# Nanobody variants against a Lachnospiraceae YhcH/YjgK/YiaL family protein

Target sequence: MIADSIKHITLYRGMQPYLDTAIDFLLKTDLSTLPDGKTVIDGDHVFVNVMEADLREAEGATFEYHKKYADLQINITGGEYWECTLSGETAEEYSEERDCGLMTGTPTCTGTLGNGRFTVFFPMEYHKPSCINGDCTHVRKAVIKIEVS

Starting nanobody, numbered sequentially rather than by an antibody scheme: QLQLVESGGGLVQAGGSLRLSCTASGRTANMGWFRQGPGKEREFVASIGWIGTTTYYADSVKGRFTISRDNAKNTLYLQMNSLKSEDTAVYYCAKAGYASGWEGLQHPLFYDVWGKGTRVTVSS

In silico complex, binder last:
Amino acid sequence: MIADSIKHITLYRGMQPYLDTAIDFLLKTDLSTLPDGKTVIDGDHVFVNVMEADLREAEGATFEYHKKYADLQINITGGEYWECTLSGETAEEYSEERDCGLMTGTPTCTGTLGNGRFTVFFPMEYHKPSCINGDCTHVRKAVIKIEVS
Amino acid sequence: QLQLVESGGGLVQAGGSLRLSCTASGRTANMGWFRQGPGKEREFVASIGWIGTTTYYADSVKGRFTISRDNAKNTLYLQMNSLKSEDTAVYYCAKAGYASGWEGLQHPLFYDVWGKGTRVTVSS
């Protein structure tokens, strides 16, 4: 898991080829100019979803995980709270169709987005994004899906 | 507590049209329509983003149904044209809680607030 400011993002070059692709995209693109929906960056390997999100209560929400894609998450407006853990109990079995499974568990790492902060959640990292952060109950966000293979 | 109320269901002849409405008691972001036919599981119909320009449709309704929204009225719409008997179902309005992308908005798991439904019956 990576949690850092966008102004430090070049520290993470050389870890994975498609992560480098995502970093290069972020360095050349003003995310506020992207439309809602999917924008292709590199075929099915790297793409970004831009959406509005209503934030949820962190308590009682499940963690999710992926096996094919890492999530690079950044807020365009607002600042959500997120949680991460590496252990827990299955709430829903992994689905290859959705590249998603759900877990319950106790967070071991937490933080907030906004103000240029980003996270990368790699495959099998259990994450709970899009949670209420104080008075922030709504965000516009980008999720870059990064194939890891 | 956000509430969603569907209306506009009823009996219609095959080939006819019907417009469903869903009024929310507060602000929503991404919304969807689902349906459950007799003896079937709940299935995706359509979804729409807050801005109203990003839409997604199940293949079975593409070209016949149109999802839209009026954010000033907190109301979601489903215009259903060229109705068929297989469109007979209870239709549910839903608000997305979280999704990792627009493809996730096709699965009911990613919706956290649901209306009680409105029944549509298409007679031959």

All structures here were computed, and every binding outcome was inferred from them rather than measured.

## Y98L

The Y98L mutation loosened the binder's predicted hold on the target. In the starting design, Y98 lay against target residues R56, E64, P129 and S130, whereas the leucine mutant could not be placed reliably. Leucine probably lacked the reach and flat surface to span this patch. The starting design remained the parent sequence.

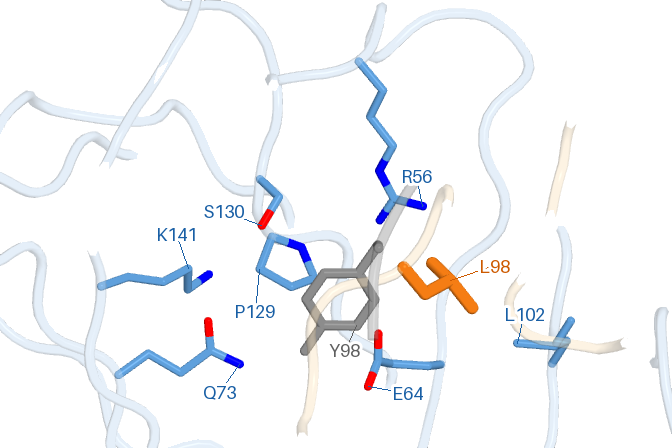
Y98L beside target R56, E64, P129 and S130, with the old side chain in gray, the new one in orange and target residues in blue. Only one of the repeated predictions is pictured each time, with dashes for its possible hydrogen bonds; the description keeps to bonds found in a majority of the models.

## I51S

Our model suggested that I51S enhanced recognition of the target. Isoleucine had rested against target D36, while serine hydrogen-bonded to it, and a hydroxyl plausibly suited this acidic neighbor better than a hydrocarbon did. Binder R27 also gained a salt bridge to target E52. This mutant became the parent sequence.

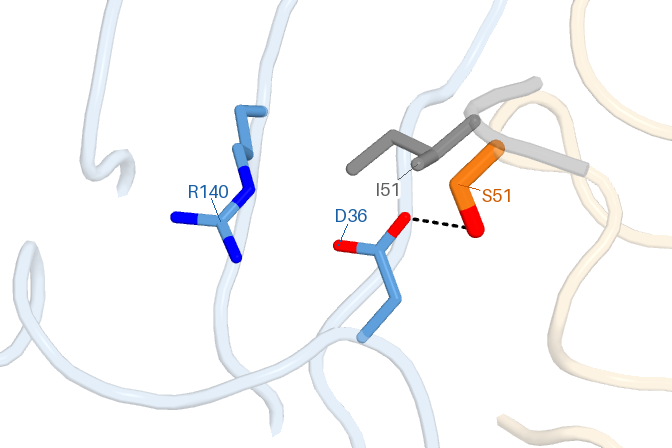
I51S with target D36 and R140.

## E103Y

E103Y was predicted to be unfavorable for binding. The glutamate had no stable partner, and the tyrosine only grazed target R98, while binder W102 lost its packing against target N49. The added ring may have disturbed its neighbor while offering little in return, and it was not kept.

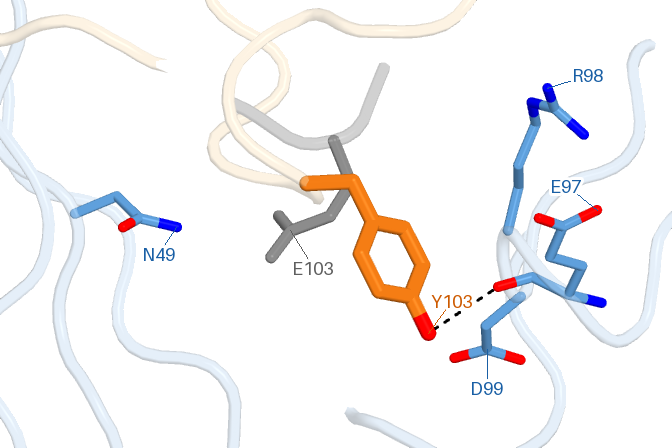
E103Y with target N49, E97, R98 and D99.

## A99G and L109A

In the A99G/L109A mutant, the modelled hold on the target was essentially unchanged. Binder A99 had packed against target M51, whereas glycine only brushed M51, A53 and S130. Shortening binder L109 likewise thinned its contacts with target E92 and L102. Both larger side chains therefore seemed dispensable here, but neither mutation was carried forward.

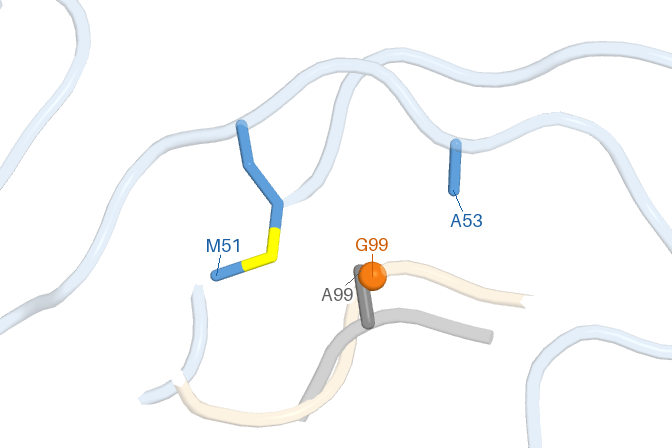
A99G with target M51 and A53.

## K95D

With K95D, the predicted hold became much looser. Binder K95 made only marginal contact with target D54, yet the mutant had no dependable bound arrangement. So light a contact hardly explained the loss, but reversing a charge near D54 may have turned attraction into repulsion. The parent sequence kept K95.

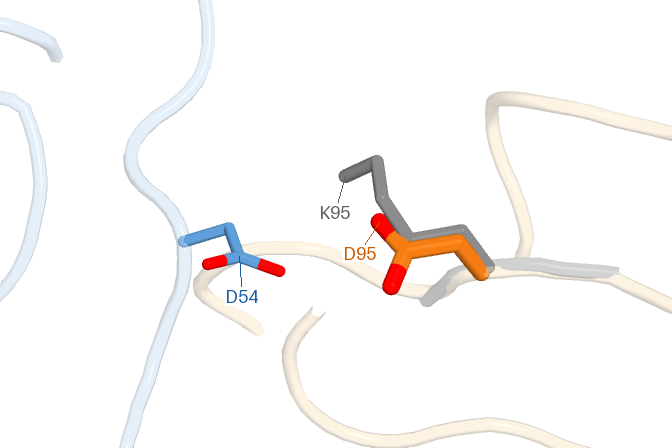
K95D near target D54, with the mutant laid onto the earlier design's pose.

## R27H and A29V

Our model suggested that R27H with A29V hindered recognition. Binder R27 had formed a salt bridge with target E52 and both packed against and hydrogen-bonded to H138, whereas histidine merely skimmed target D54. At binder position 29, valine packed against target E52, D54 and H138 but lacked alanine's contact with A53 and backbone hydrogen bond to D54. Either mutation could have been responsible, and both were dropped.

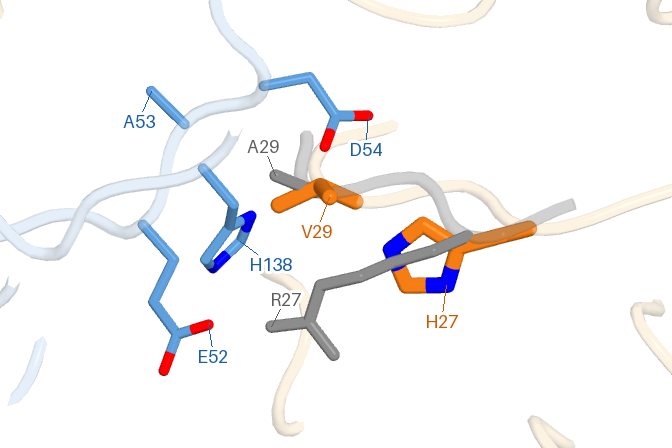
R27H and A29V with target E52, A53, D54 and H138.

## S51Y and G104L

Together, S51Y and G104L were predicted to be strongly favorable for binding. Tyrosine replaced serine's hydrogen bond to target D36 with packing against D36 and E52 and a hydrogen bond to E52. At binder position 104, where glycine had made no lasting contact, leucine settled against target R98, perhaps along its aliphatic stretch. Both mutations added contact, so the gain could not be assigned to one. The double mutant became the parent sequence.

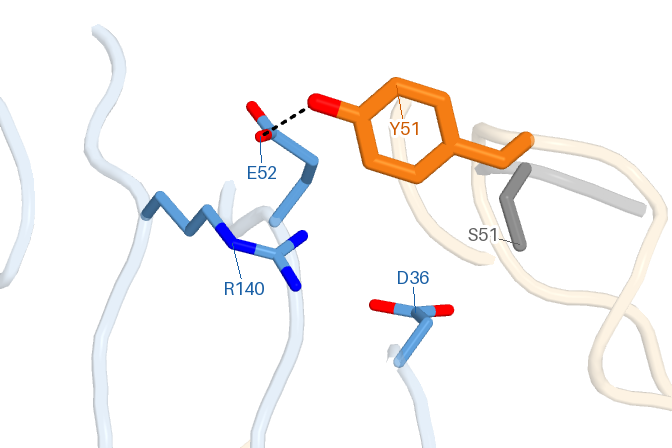
S51Y with target D36, E52 and R140.

## T28K

In the T28K mutant, the computed hold was far weaker. Threonine had lightly touched target D54, while lysine lay against target H138. Neighboring binder R27 lost its salt bridge to target E52, along with its hydrogen bond and packing with H138. The lysine appeared to displace a more useful arginine and was not kept.

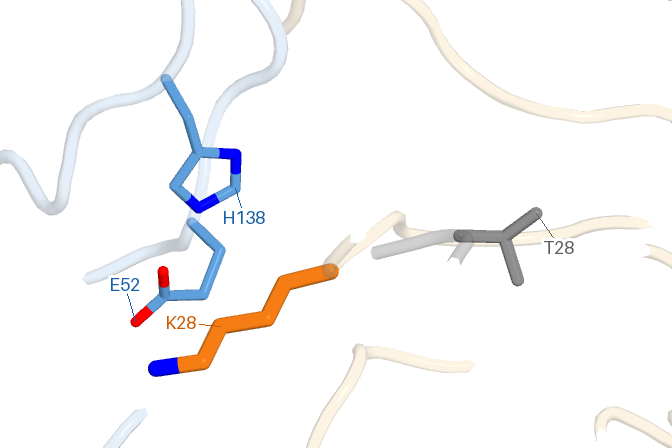
T28K near target E52 and H138, with the old binder laid onto the new pose.

## S100P

S100P left the predicted hold neither tighter nor looser. Proline could not preserve serine's hydrogen bond to target E64, and binder Y98 lost its packing against target P129. Gains elsewhere may have compensated: binder T54 hydrogen-bonded to the backbone of target G37, and binder K95 and A99 packed against target D54 and A53, respectively. The parent sequence retained S100.

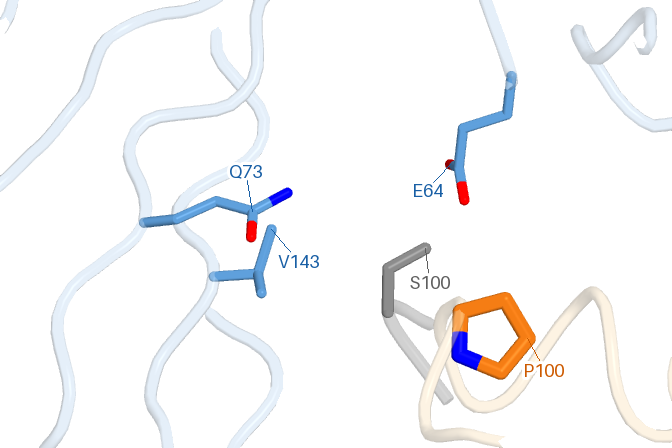
S100P with target E64, Q73 and V143.

## F110M

Our model suggested that F110M severely hindered recognition. Phenylalanine had rested on target C100, whereas methionine contacted target L102 instead. Since both side chains are hydrophobic, the result pointed to a need for the rigid ring's fit against C100. F110 was retained.

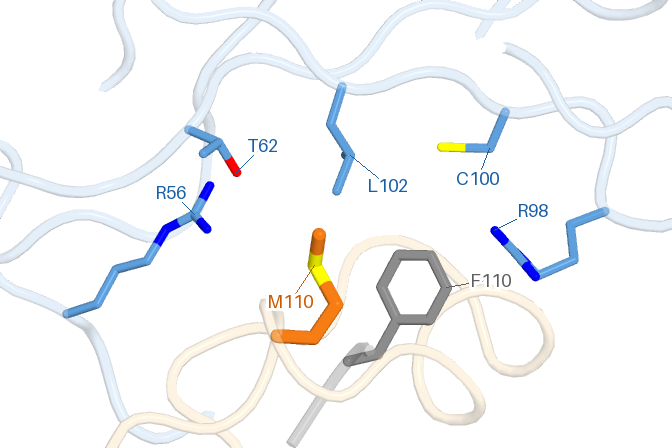
F110M with target R56, R98, C100 and L102.

## G97S and Y98W

The combination of G97S and Y98W was computed to be roughly neutral for binding. Serine added a faint contact with target D54, where glycine had no steady one. Tryptophan preserved tyrosine's packing against target R56 and hydrogen-bonded to E64, but no longer packed against E64, P129 or S130. Another polar aromatic thus seemed acceptable, at least alongside G97S. Neither mutation was adopted.

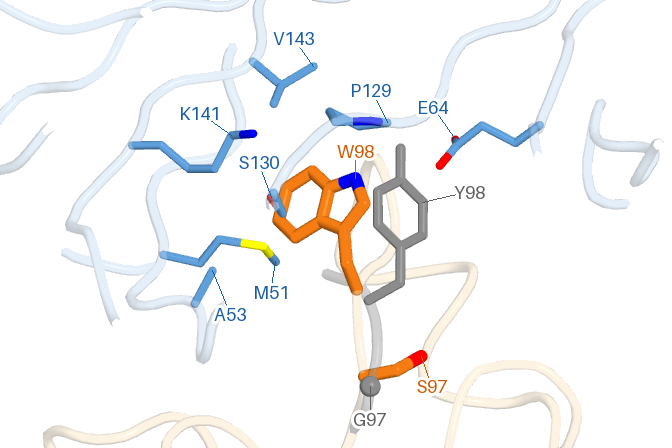
G97S and Y98W with target M51, A53, E64, P129 and S130.

## T54Q

In the T54Q mutant, the predicted hold was much weaker. Threonine had hydrogen-bonded to both the backbone and side chain of target D36. Glutamine kept only the backbone bond and packed against target D36 and G37. Farther away, binder W102 lost its hydrogen bond to the backbone of target V50, and binder F110 shifted from target C100 to L102. The longer side chain may have shifted the whole interface, at a cost that new contacts between binder H107 and target E92 did not offset. T54 stayed.

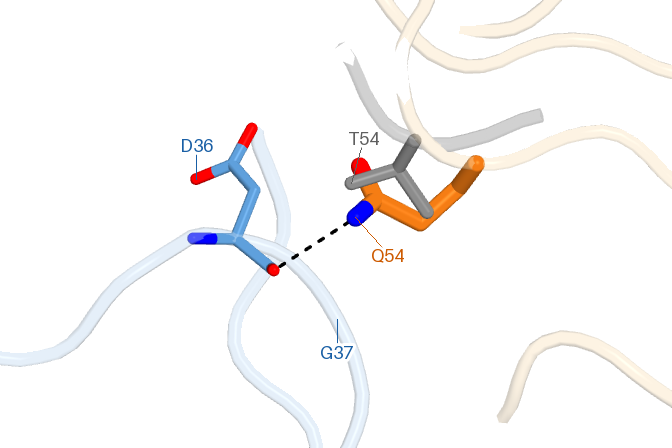
T54Q with target D36 and G37.

## H107N

H107N loosened the modelled hold. Histidine had packed against and hydrogen-bonded to target R98, while asparagine bonded to target E92 instead. Binder Y98 lost its packing with target R56 and E64, and binder W102 lost its bond to target V50. New contacts from binder A29, K95 and G97 to target D54 apparently fell short of compensating, and H107 was kept.

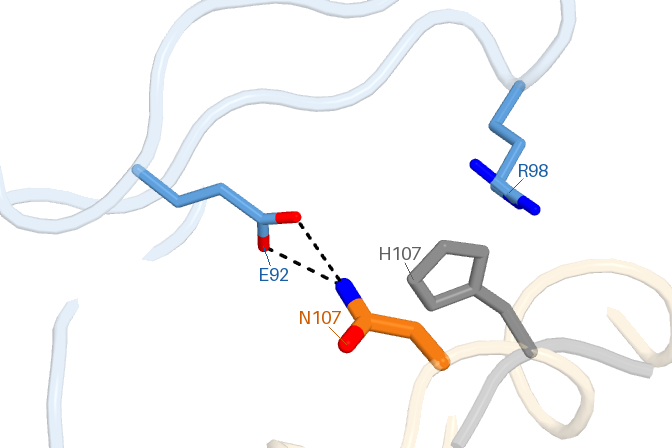
H107N with target E92 and R98.

## Y51S and E103D

Our model suggested that Y51S with E103D had little effect on recognition. Serine gave up tyrosine's contacts with target D36 and E52 for a hydrogen bond to D36, and aspartate lost glutamate's glancing contact with target N49. This hinted that binder L104 supplied much of the earlier gain, although E103D confounded the comparison. The parent sequence was unchanged.

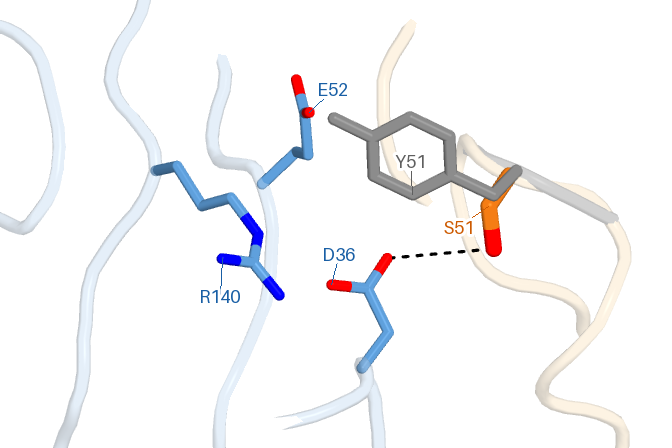
Y51S with target D36, E52 and R140.

## R27K and A99K

R27K with A99K was predicted to be highly unfavorable for binding, and the mutant could not be positioned with confidence. Binder R27 had formed salt bridges with target E52 and D54 while engaging H138, and binder A99 had just reached target M51. Lysine may have failed to replace arginine's branched hydrogen-bonding group, crowded position 99, or both. Neither mutation was kept.

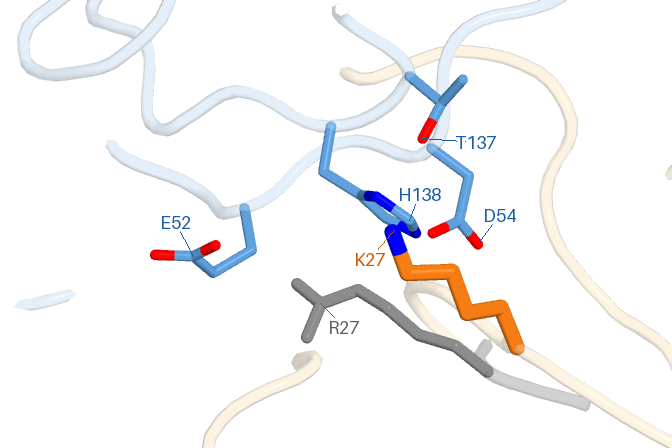
R27K near target E52, D54 and H138, with the mutant laid onto the earlier design's pose.

## T54Y and Y98V

In the T54Y/Y98V mutant, the expected hold was weaker. Binder Y54 lay against target D36 and G37 without threonine's hydrogen bonds. Binder V98 still reached target R56 and S130, but not E64 or P129. Either loss could have outweighed the new packing of binder K95 against target D54, and both mutations were set aside.

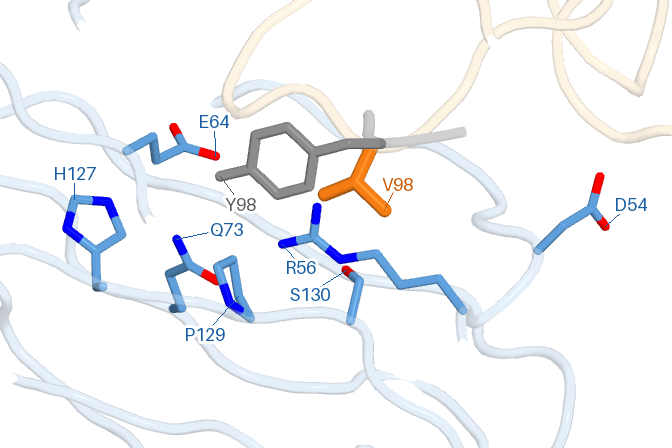
Y98V with target R56, E64, P129 and S130.

## R27Y and Y56L

R27Y and Y56L together made the predicted hold looser. Binder Y27 still packed against target H138 but lacked arginine's hydrogen bond to it and the salt bridges to E52 and D54. Binder position 56 had no persistent target contact before or after, making R27Y the likelier cause, though it was not tested alone. Neither mutation was retained.

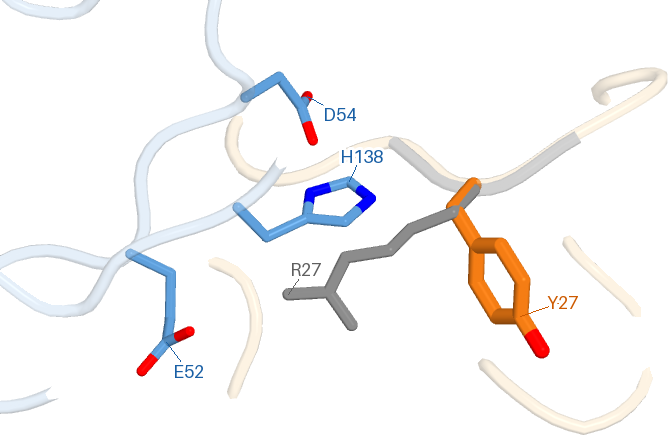
R27Y with target E52, D54 and H138.

## Y51S and A99G

Our model suggested that Y51S with A99G hindered recognition. Serine again hydrogen-bonded to target D36 and gave up E52. Glycine, like alanine, only brushed target M51, adding faint contacts with A53, S130 and K141, while binder Y98 lost its packing against target S130. Each mutation had appeared in a neutral pair, so their cost seemed to depend on context. The pair was not adopted.

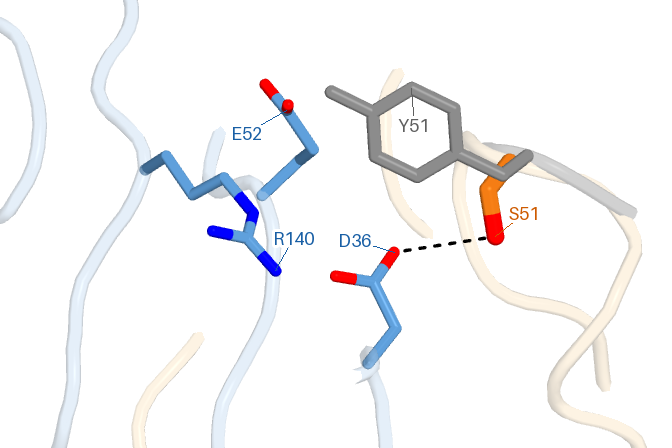
Y51S beside target D36, E52 and R140.

## Final design: I51Y and G104L

The best design overall was the S51Y/G104L mutant, which differed from the start by I51Y and G104L. Its interface was modelled with confidence, and its predicted binding was far better than that of the starting nanobody.

Final sequence: QLQLVESGGGLVQAGGSLRLSCTASGRTANMGWFRQGPGKEREFVASIGWYGTTTYYADSVKGRFTISRDNAKNTLYLQMNSLKSEDTAVYYCAKAGYASGWELLQHPLFYDVWGKGTRVTVSS

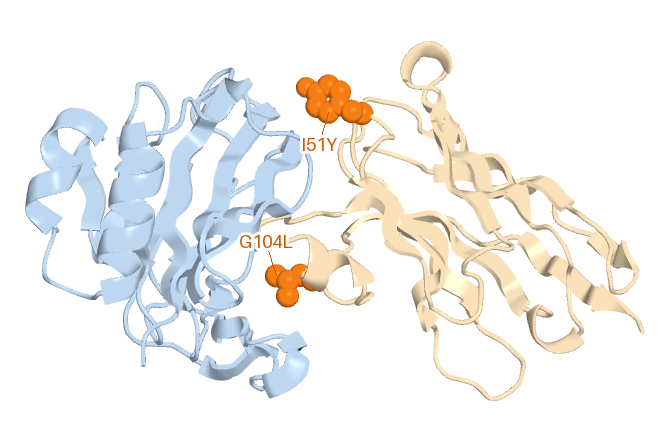
The whole final complex, with the target in pale blue, the binder in pale orange and the side chains changed by I51Y and G104L as orange spheres.

## What the predictions favored

Along the target's acidic D36, E52 and D54, the predictions favored well-placed hydrogen-bond donors and positive charge. On the binder, that meant arginine at 27, threonine at 54, lysine rather than aspartate at 95, and a hydroxyl-bearing tyrosine or serine at 51. Binder A29, N30 and W50 also engaged the strand around target E52, and binder W102 covered target N49 to M51, although positions 30, 50 and 102 were never varied.

Elsewhere, the predictions mostly favored rings: tyrosine or possibly tryptophan at binder position 98 against target R56 and E64, histidine at 107 against target R98, and phenylalanine at 110 against target C100. Leucine at binder position 104 probably helped by packing against target R98. Positions 97, 100 and 109 appeared more tolerant.

The predictions argued against aliphatic residues at binder position 98, larger residues at 54, lysine at 28, tyrosine at 103, and the replacements tried at 27, 107 and 110. Mutants that added a local contact while breaking those of binder R27, W102 or F110 were consistently predicted to bind worse.